Engineer: A tyrosine on one of the target's helices stands out at this site, a few residues before a lysine-rich loop. The target is a truncated IS3-Spn1 transposase from Streptococcus.

Its sequence is: MEQCYIDVTEFAIPASTQKLYLSPVLDGFNSEIIAYNLSTSPNLEQVQTMLEQAFTEKHYENTILHSDQGWQYRHDSYHRFLESKGIQASMSRKGNSPDNGMMESFFGILKSEMFYGYEKSFQSLKQLEQAIVDYIDYYNNKRIKVKLKGLSPVQYRTKSFG

The starting 93-residue minibinder is: NENLKKLKELYKEFDKGVKANMKKASKDNKEAQKLIKMAMKVLRKTKKALVKAEKAEKKDEKKFMKLLYKINTLLGRAHNLKMMSKHAIEAAQ

Backbone model:
């Protein structure tokens, strides 16, 4: 696992004045979502918990975690965690298309398949949250990808390392 | 030759996926059934594009790939509708 990506996207539905935020960690090897959080009020503690779920080993000396220039990724606690694991932080500039595009592709696929056109069907942020959780499970385990030779992210990882 | 082998392997995986969804379609949400039936129609077009790509026609290879992405979208939307129905039933109990 050499390159990973972290970002955030938001969802708004007519039934709620609050937005729901999804922040995943995506593994560039196979496009797998290895950790994520869902919140109406993202905070640094949730980012820390997500990073701990994504990076459970003691050392990741050959790992880069790419992000945009968001306030979360400029904070000392974020960089202290990465340093403790030997992970290099990288902040992308606009137009670094091939590596930055995996997260944009994931957000686009997720929204196209479960969100756009269905906004009114969600009667609460809890229903939306459940649908996102279900989708990520499907995406990792069952949704086959052309770039992964017709395998899902988890299937591809299993065959590569099994 | 290697490119054609890759396309054939992709077709086989998508064919398996669509047929598995079709087996379960009669027990699913009617809208999800429609999406899976549409994926079957797109799979047939995908096979035709594969045959044309075997004759070294590069634009048919691009068409083949676009049709695979369409199948993925249809199956993903069908899965979401099935899960939403499942949760609505569970919440009513």
């Amino acid at each position: 696992m050499e390159q990973c990506y972290i970002d955030v996207t938001e969802f708004a539905i007519p039934a709620s004045t609050q937005k729901l935020y999804l922040s995943p960690v995506l593994d560039g090897f196979n496009s797998e979502i290895i950790a994520y959080n869902l919140s109406t009020s993202p905070n640094l503690e949730q980012v820390q918990t997500m990073l701990e779920q994504a990076f459970t080993e003691k050392h990741y000396e050959n790992t880069i975690l790419h992000s945009d220039q968001g306030w979360q990724y400029r904070h000392d606690s974020y960089h202290r965690f990465l340093e403790s694991k030997g992970i290099q932080a990288s902040m992308s500039r606009k137009g670094n298309s091939p590596d930055n595009g995996m997260m944009e592709s994931f957000f686009g696929i997720l929204k196209s398949e479960m969100f756009y056109g269905y906004e009114k069907s969600f009667q609460s942020l809890k229903q939306l949250e459940q649908a996102i959780v279900d989708y990520i499970d499907y995406y990792n385990n069952k949704r086959i990808k052309v770039k992964l030779k017709g395998l899902s992210p988890v299937q591809y990882r299993t065959k590569s390392f099994g | 030759n290697e490119n054609l082998k890759k396309l054939k392997e992709l077709y086989k995986e998508f064919d398996k996926g669509v047929k598995a969804n079709m087996k379960k379609a009669s027990k699913d949400n009617k809208e999800a059934q429609k999406l899976i039936k549409m994926a079957m129609k797109v799979l047939r077009k995908t096979k035709k594009a594969l045959v044309k790509a075997e004759k070294a026609e590069k634009k048919d290879e691009k068409k083949f790939m676009k049709l695979l992405y369409k199948i993925n979208t249809l199956l993903g939307r069908a899965h979401n509708l099935k899960m939403m129905s499942k949760h609505a039933i569970e919440a009513a109990q």

How do they meet?

Analyst: All the structures and binding outcomes here come from computation, not measurement. That tyrosine, Tyr138, hydrogen-bonds to the backbone of binder Gly76 and rests against binder His79. Both belong to the binder's third helix, which supplies most of the interface. Its first helix reaches the target loop around Val146.

Engineer: With Tyr69→Glu in the third helix, would the binder hold the target more firmly?

Analyst: No, the predicted hold is about as firm as before. Tyrosine leans on target Val146, while glutamate finds no lasting partner, so that contact seems dispensable. The starting design remains the parent sequence, which changes only when a swap improves on it.

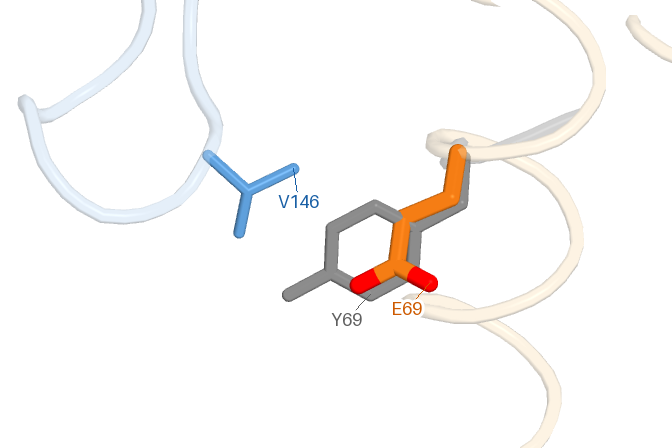
Tyr69→Glu beside target Val146, with the old side chain gray, the new one orange and the target residue blue. In every panel, a dashed line is a polar contact in that particular model; some don't hold up in repeat predictions, and the text doesn't count them.

Engineer: Does Glu13→Leu, in the first helix, reduce binding?

Analyst: No, predicted binding holds. Either side chain lies against target Gly150, which suggests that this contact has no need of a charge. Glu13 stays.

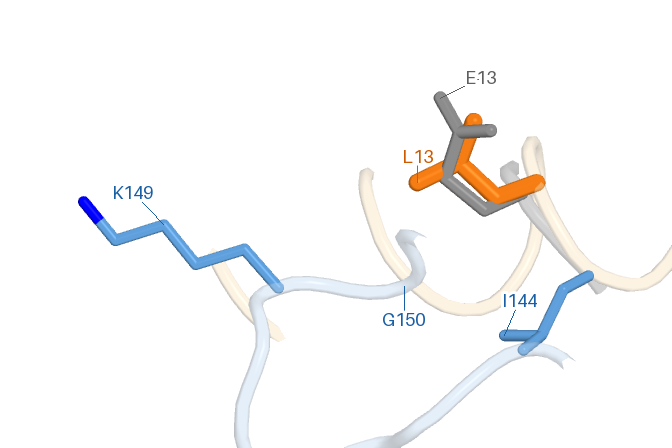
Glu13→Leu with target Ile144, Lys149 and Gly150.

Engineer: Predict what Asn80→His, in the third helix, does to target engagement.

Analyst: Probably stronger engagement. Asparagine only rests against target Met114. Histidine keeps that contact, hydrogen-bonds to the Met114 backbone and reaches target Tyr118 and Phe122. In this parent sequence, a ring with polar nitrogens plausibly suits both the backbone and its aromatic neighbours. His80 is carried forward.

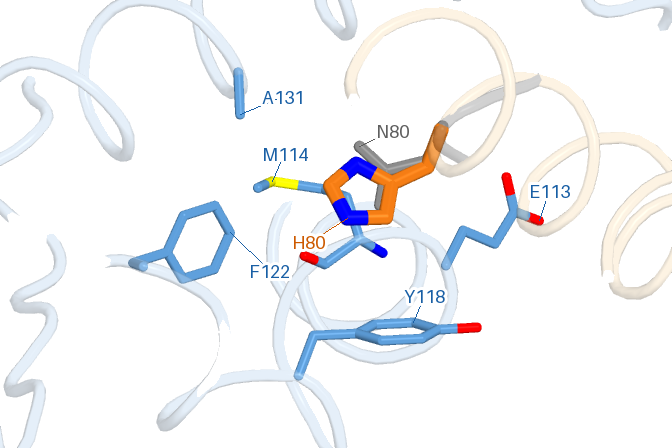
Asn80→His with target Met114, Tyr118 and Phe122.

Engineer: Does Tyr69→His retain, exceed or fall short of the new parent sequence's binding?

Analyst: It is predicted to retain it. Like glutamate, histidine gives up steady contact with target Val146 at no evident cost. The swap is set aside.

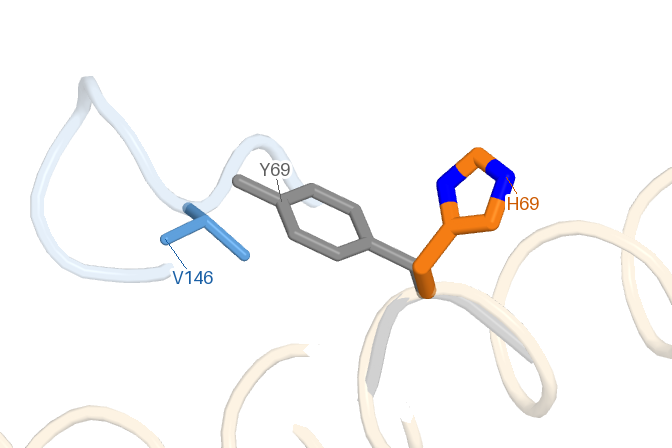
Tyr69→His beside target Val146.

Engineer: Can I order Met65→Trp, early in the third helix, without worrying about losing binding?

Analyst: Going by the prediction, yes, binding should hold steady. Tryptophan sits against target Val146 as methionine does, and its larger surface finds no further partner. Met65 stays.

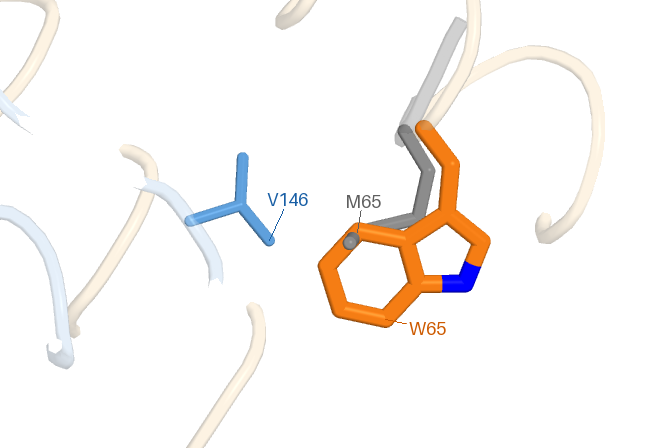
Met65→Trp beside target Val146.

Engineer: Will the target be bound less tightly after Asn72→Glu, in the same helix?

Analyst: No, about equally tightly, as modelled. Asparagine touches target Arg143 and hydrogen-bonds to the backbone of target Ile144. Glutamate bonds to the target's Val146 backbone instead, forms a salt bridge with Arg143 and touches Lys145. Binder Phe14 also picks up target Lys145 and Gly150. An acid complements this basic loop, but the lost bond and the cost of shedding water may offset the gains. Asn72 stays.

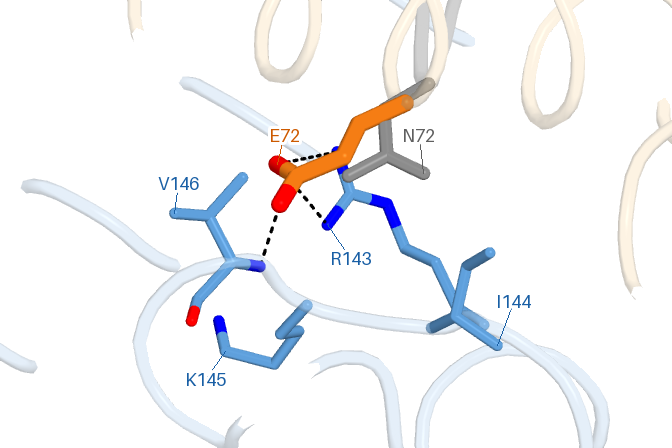
Asn72→Glu with target Arg143, Ile144, Lys145 and Val146.

Engineer: Would Thr73→Ile, one position along, give a firmer hold?

Analyst: No, the computed hold is much the same. Threonine only grazes target Glu113, while isoleucine settles against it, and binder Tyr69 loses target Val146. A hydrocarbon may have little to gain beside an acid. The parent sequence is unchanged.

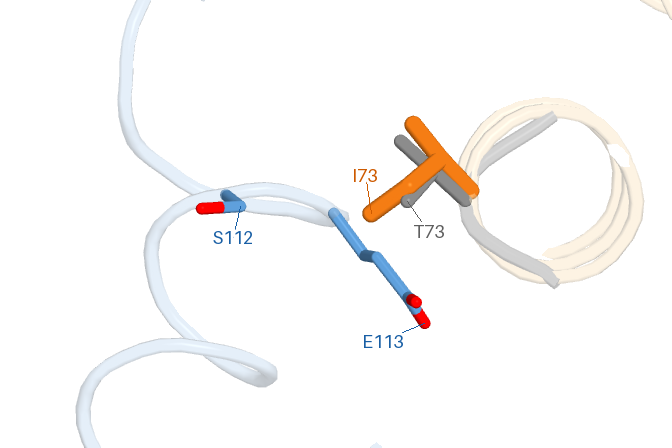
Thr73→Ile with target Ser112 and Glu113.

Engineer: Does the polar swap Thr73→Asn reduce binding?

Analyst: No, binding is expected to hold. Asparagine hydrogen-bonds to target Ser112, while binder Arg77 loses its bond to that serine's backbone. It looks like an even trade, and Thr73 stays.

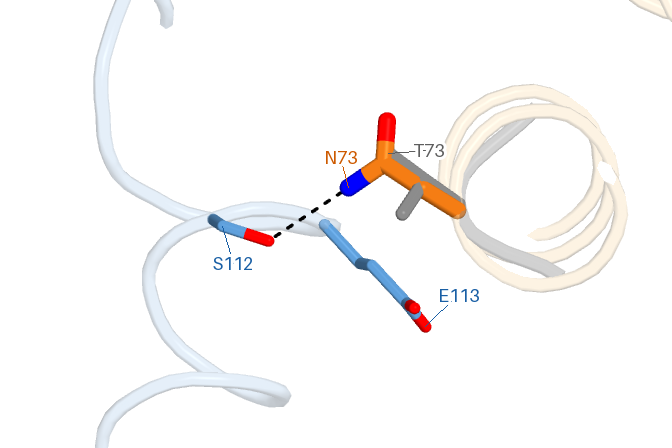
Thr73→Asn with target Ser112 and Glu113.

Engineer: What do you predict for engagement after His80→Gln?

Analyst: Probably weaker engagement. Glutamine still touches target Met114 and Tyr118, but loses the backbone hydrogen bond and target Phe122. Binder Met84 also shifts from Phe122 to Tyr118. Neither amide matches histidine in this setting, perhaps because each places a polar group at the interface without a bond to the target. His80 stays.

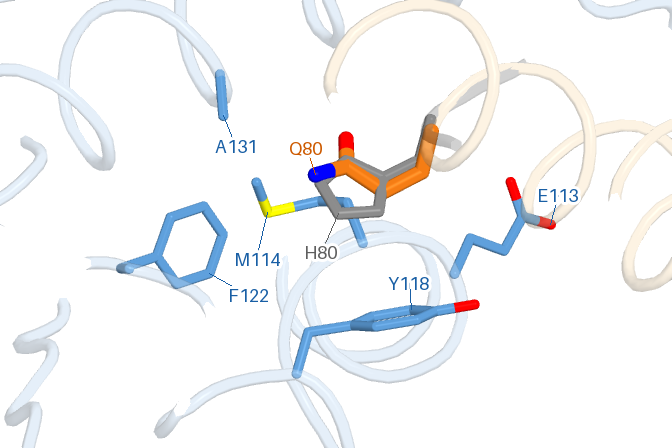
His80→Gln with target Met114, Tyr118 and Phe122.

Engineer: Does Met83→Gly, later in the third helix, match, exceed or fall short of the parent sequence?

Analyst: Its predicted binding falls short. Methionine lies against target Asp134, and glycine has no side chain to do so. Binder Met84 gains target Gln127, apparently without making up the loss. Glycine's flexibility may also loosen the helix. The swap is dropped.

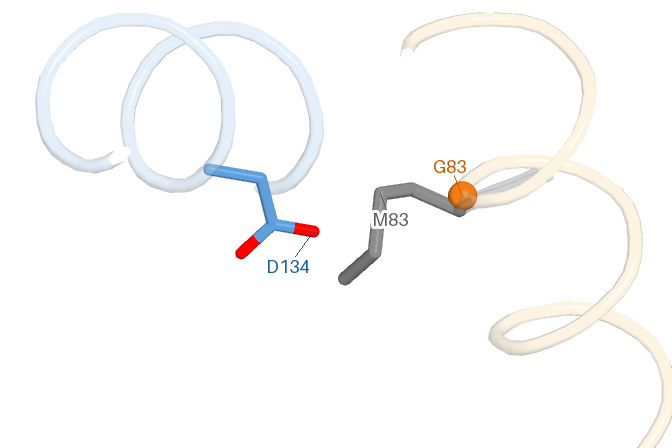
Met83→Gly beside target Asp134.

Engineer: Can I order the neighbouring swap Met84→Tyr without losing binding?

Analyst: No, binding is predicted to drop. Methionine rests on target Phe122. Tyrosine leaves it for target Ser121, touching that residue and hydrogen-bonding to its backbone. A flexible, nonpolar chain against the aromatic ring seems worth more than the new bond. Met84 stays.

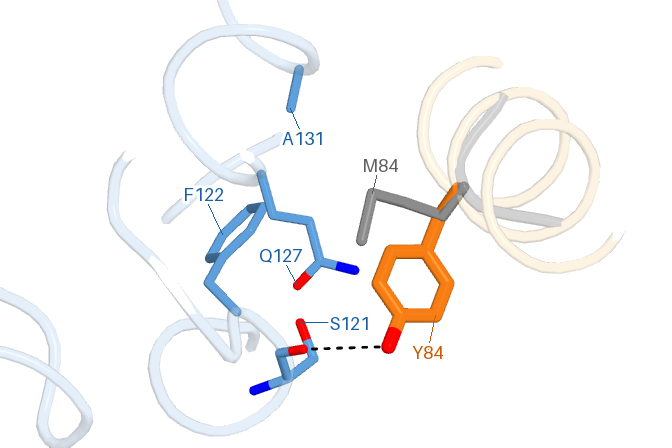
Met84→Tyr with target Ser121 and Phe122.

Engineer: Will His79→Asn, also in the third helix, leave the target less tightly bound?

Analyst: No, it is modelled as about equally tight. Asparagine keeps the contact with target Tyr138, so a ring appears unnecessary here. The parent sequence keeps His79.

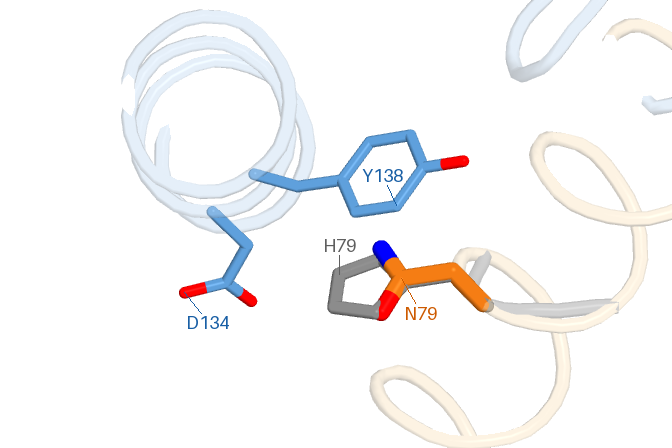
His79→Asn with target Asp134 and Tyr138.

Engineer: If the binder carried Met83→Arg, would it hold on more firmly?

Analyst: No, less firmly, by prediction. Arginine touches target Gln130, Ala131 and Asp134 and hydrogen-bonds to the Gln130 backbone, while binder His79 gains a bond to Asp134. However, binder His87 loses its own bond to Asp134 and its contact with Gln130, and binder Met84 loses target Phe122. The long, charged chain seems to displace better contacts than it makes. Met83 stays.

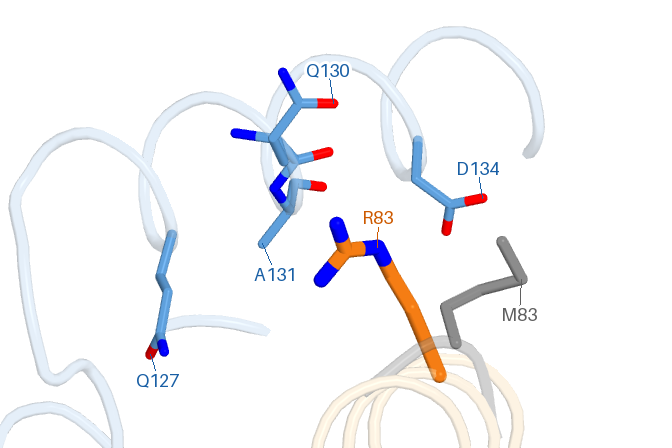
Met83→Arg with target Gln130, Ala131 and Asp134.

Engineer: Does Leu75→Ala, midway along the third helix, reduce binding?

Analyst: No, this step increases predicted binding by a large margin. Both residues only brush target Tyr138, so the local contact doesn't explain it. The difference shows in the binder's first helix. Asn3 now meets target Ile144 and Val146 and hydrogen-bonds to the Val146 backbone. Binder Leu10 leaves target Val146 and Lys149, and binder Glu13 leaves target Gly150. Removing bulk may let that helix settle differently against the target. Ala75 joins His80 in the parent sequence.

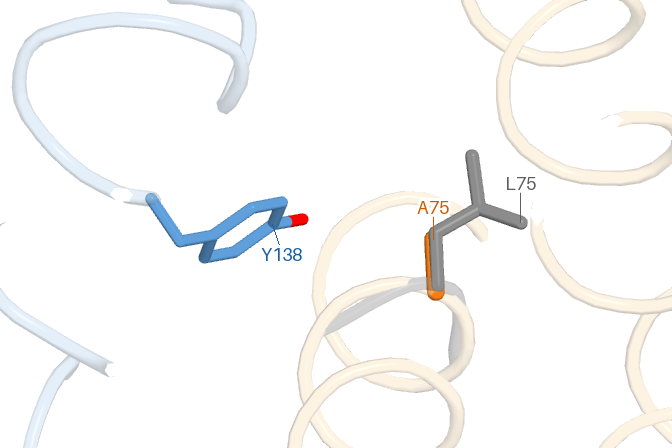
Leu75→Ala beside target Tyr138.

Engineer: Predict the consequence of His80→Ala for engagement in that new parent sequence.

Analyst: Probably no change. Alanine still touches target Met114 but gives up the backbone bond, along with target Tyr118 and Phe122. Binder Arg77 also loses a hydrogen bond to target Ser112. The contacts don't explain this tolerance. Perhaps histidine matters less once Ala75 is present, or alanine avoids the cost of an unpaired amide. His80 stays.

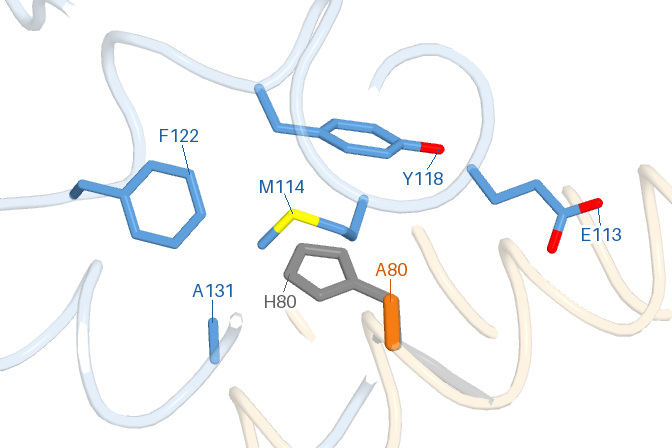
His80→Ala with target Met114, Tyr118 and Phe122.

Engineer: Does Met65→Thr retain, exceed or fall short of the parent sequence's binding?

Analyst: It retains it, as computed. Methionine now only skims target Val146. Threonine makes no lasting contact, while binder Leu68 comes against that valine. As with tryptophan, side-chain size seems to matter little here. Met65 stays.

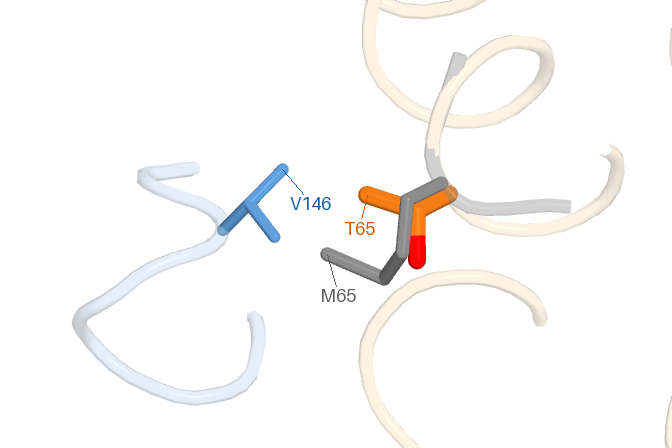
Met65→Thr beside target Val146.

Engineer: Is Leu81→Val, in the third helix, safe to order as far as binding goes?

Analyst: Yes, binding is expected to hold steady. Both side chains rest on target Tyr118, and the shorter one apparently offers the ring enough nonpolar surface. Leu81 stays.

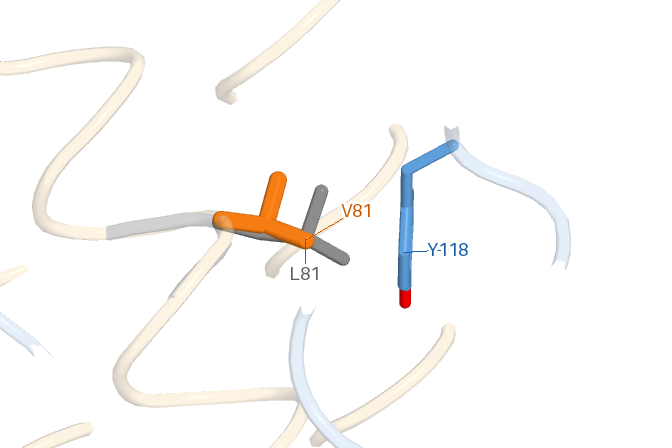
Leu81→Val beside target Tyr118.

Engineer: Will the target be bound less tightly after Glu13→Tyr?

Analyst: No, about equally tightly in the prediction. In this parent sequence, Glu13 forms a salt bridge with target Lys142. Tyrosine lies against that lysine instead, and binder His79 gains contact with target Asp134. These contacts may compensate, or the salt bridge may contribute little. The swap is not adopted.

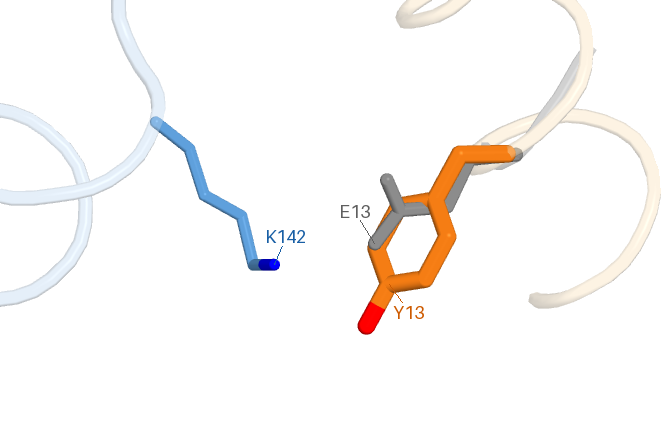
Glu13→Tyr beside target Lys142.

Engineer: Which design comes out best overall?

Analyst: The one carrying Asn80→His and Leu75→Ala. It is predicted to bind far better than the start, and its interface is modelled with confidence.

Its sequence is: NENLKKLKELYKEFDKGVKANMKKASKDNKEAQKLIKMAMKVLRKTKKALVKAEKAEKKDEKKFMKLLYKINTLAGRAHHLKMMSKHAIEAAQ

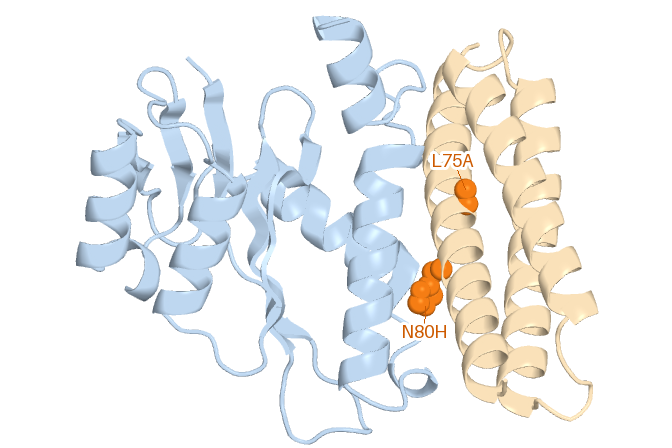
The whole final complex, with the target pale blue, the binder pale orange and the side chains from Asn80→His and Leu75→Ala as orange spheres.

Engineer: So what does this target want from a binder?

Analyst: The predictions favor a helix that combines nonpolar contact with hydrogen bonds, often to the target's backbone. Binder Asn72 bonds to target Ile144, binder Arg77 to target Ser112, and binder His87 to target Asp134, while the backbone of binder Gly76 bonds to target Tyr138. No step swaps Gly76, Arg77 or His87, so their value is inferred from contacts.

At binder position 75, the predictions strongly favor small alanine over leucine, with the first helix presenting Asn3, Lys6 and Leu7 to target Ile144 and Phe14 to target Tyr138. At 80 they favor histidine over asparagine or glutamine, although alanine does about as well once Ala75 is present. At 83 and 84 they favor flexible, nonpolar methionines against target Asp134 and Phe122, and at 81 either leucine or valine serves against target Tyr118. Binder positions 13, 65, 69, 72, 73 and 79 tolerate the swaps tried without improving.

They weigh against glycine or arginine at 83 and tyrosine at 84. The arginine and tyrosine both add hydrogen bonds yet lower predicted binding, so a new contact has to be judged alongside whatever it displaces.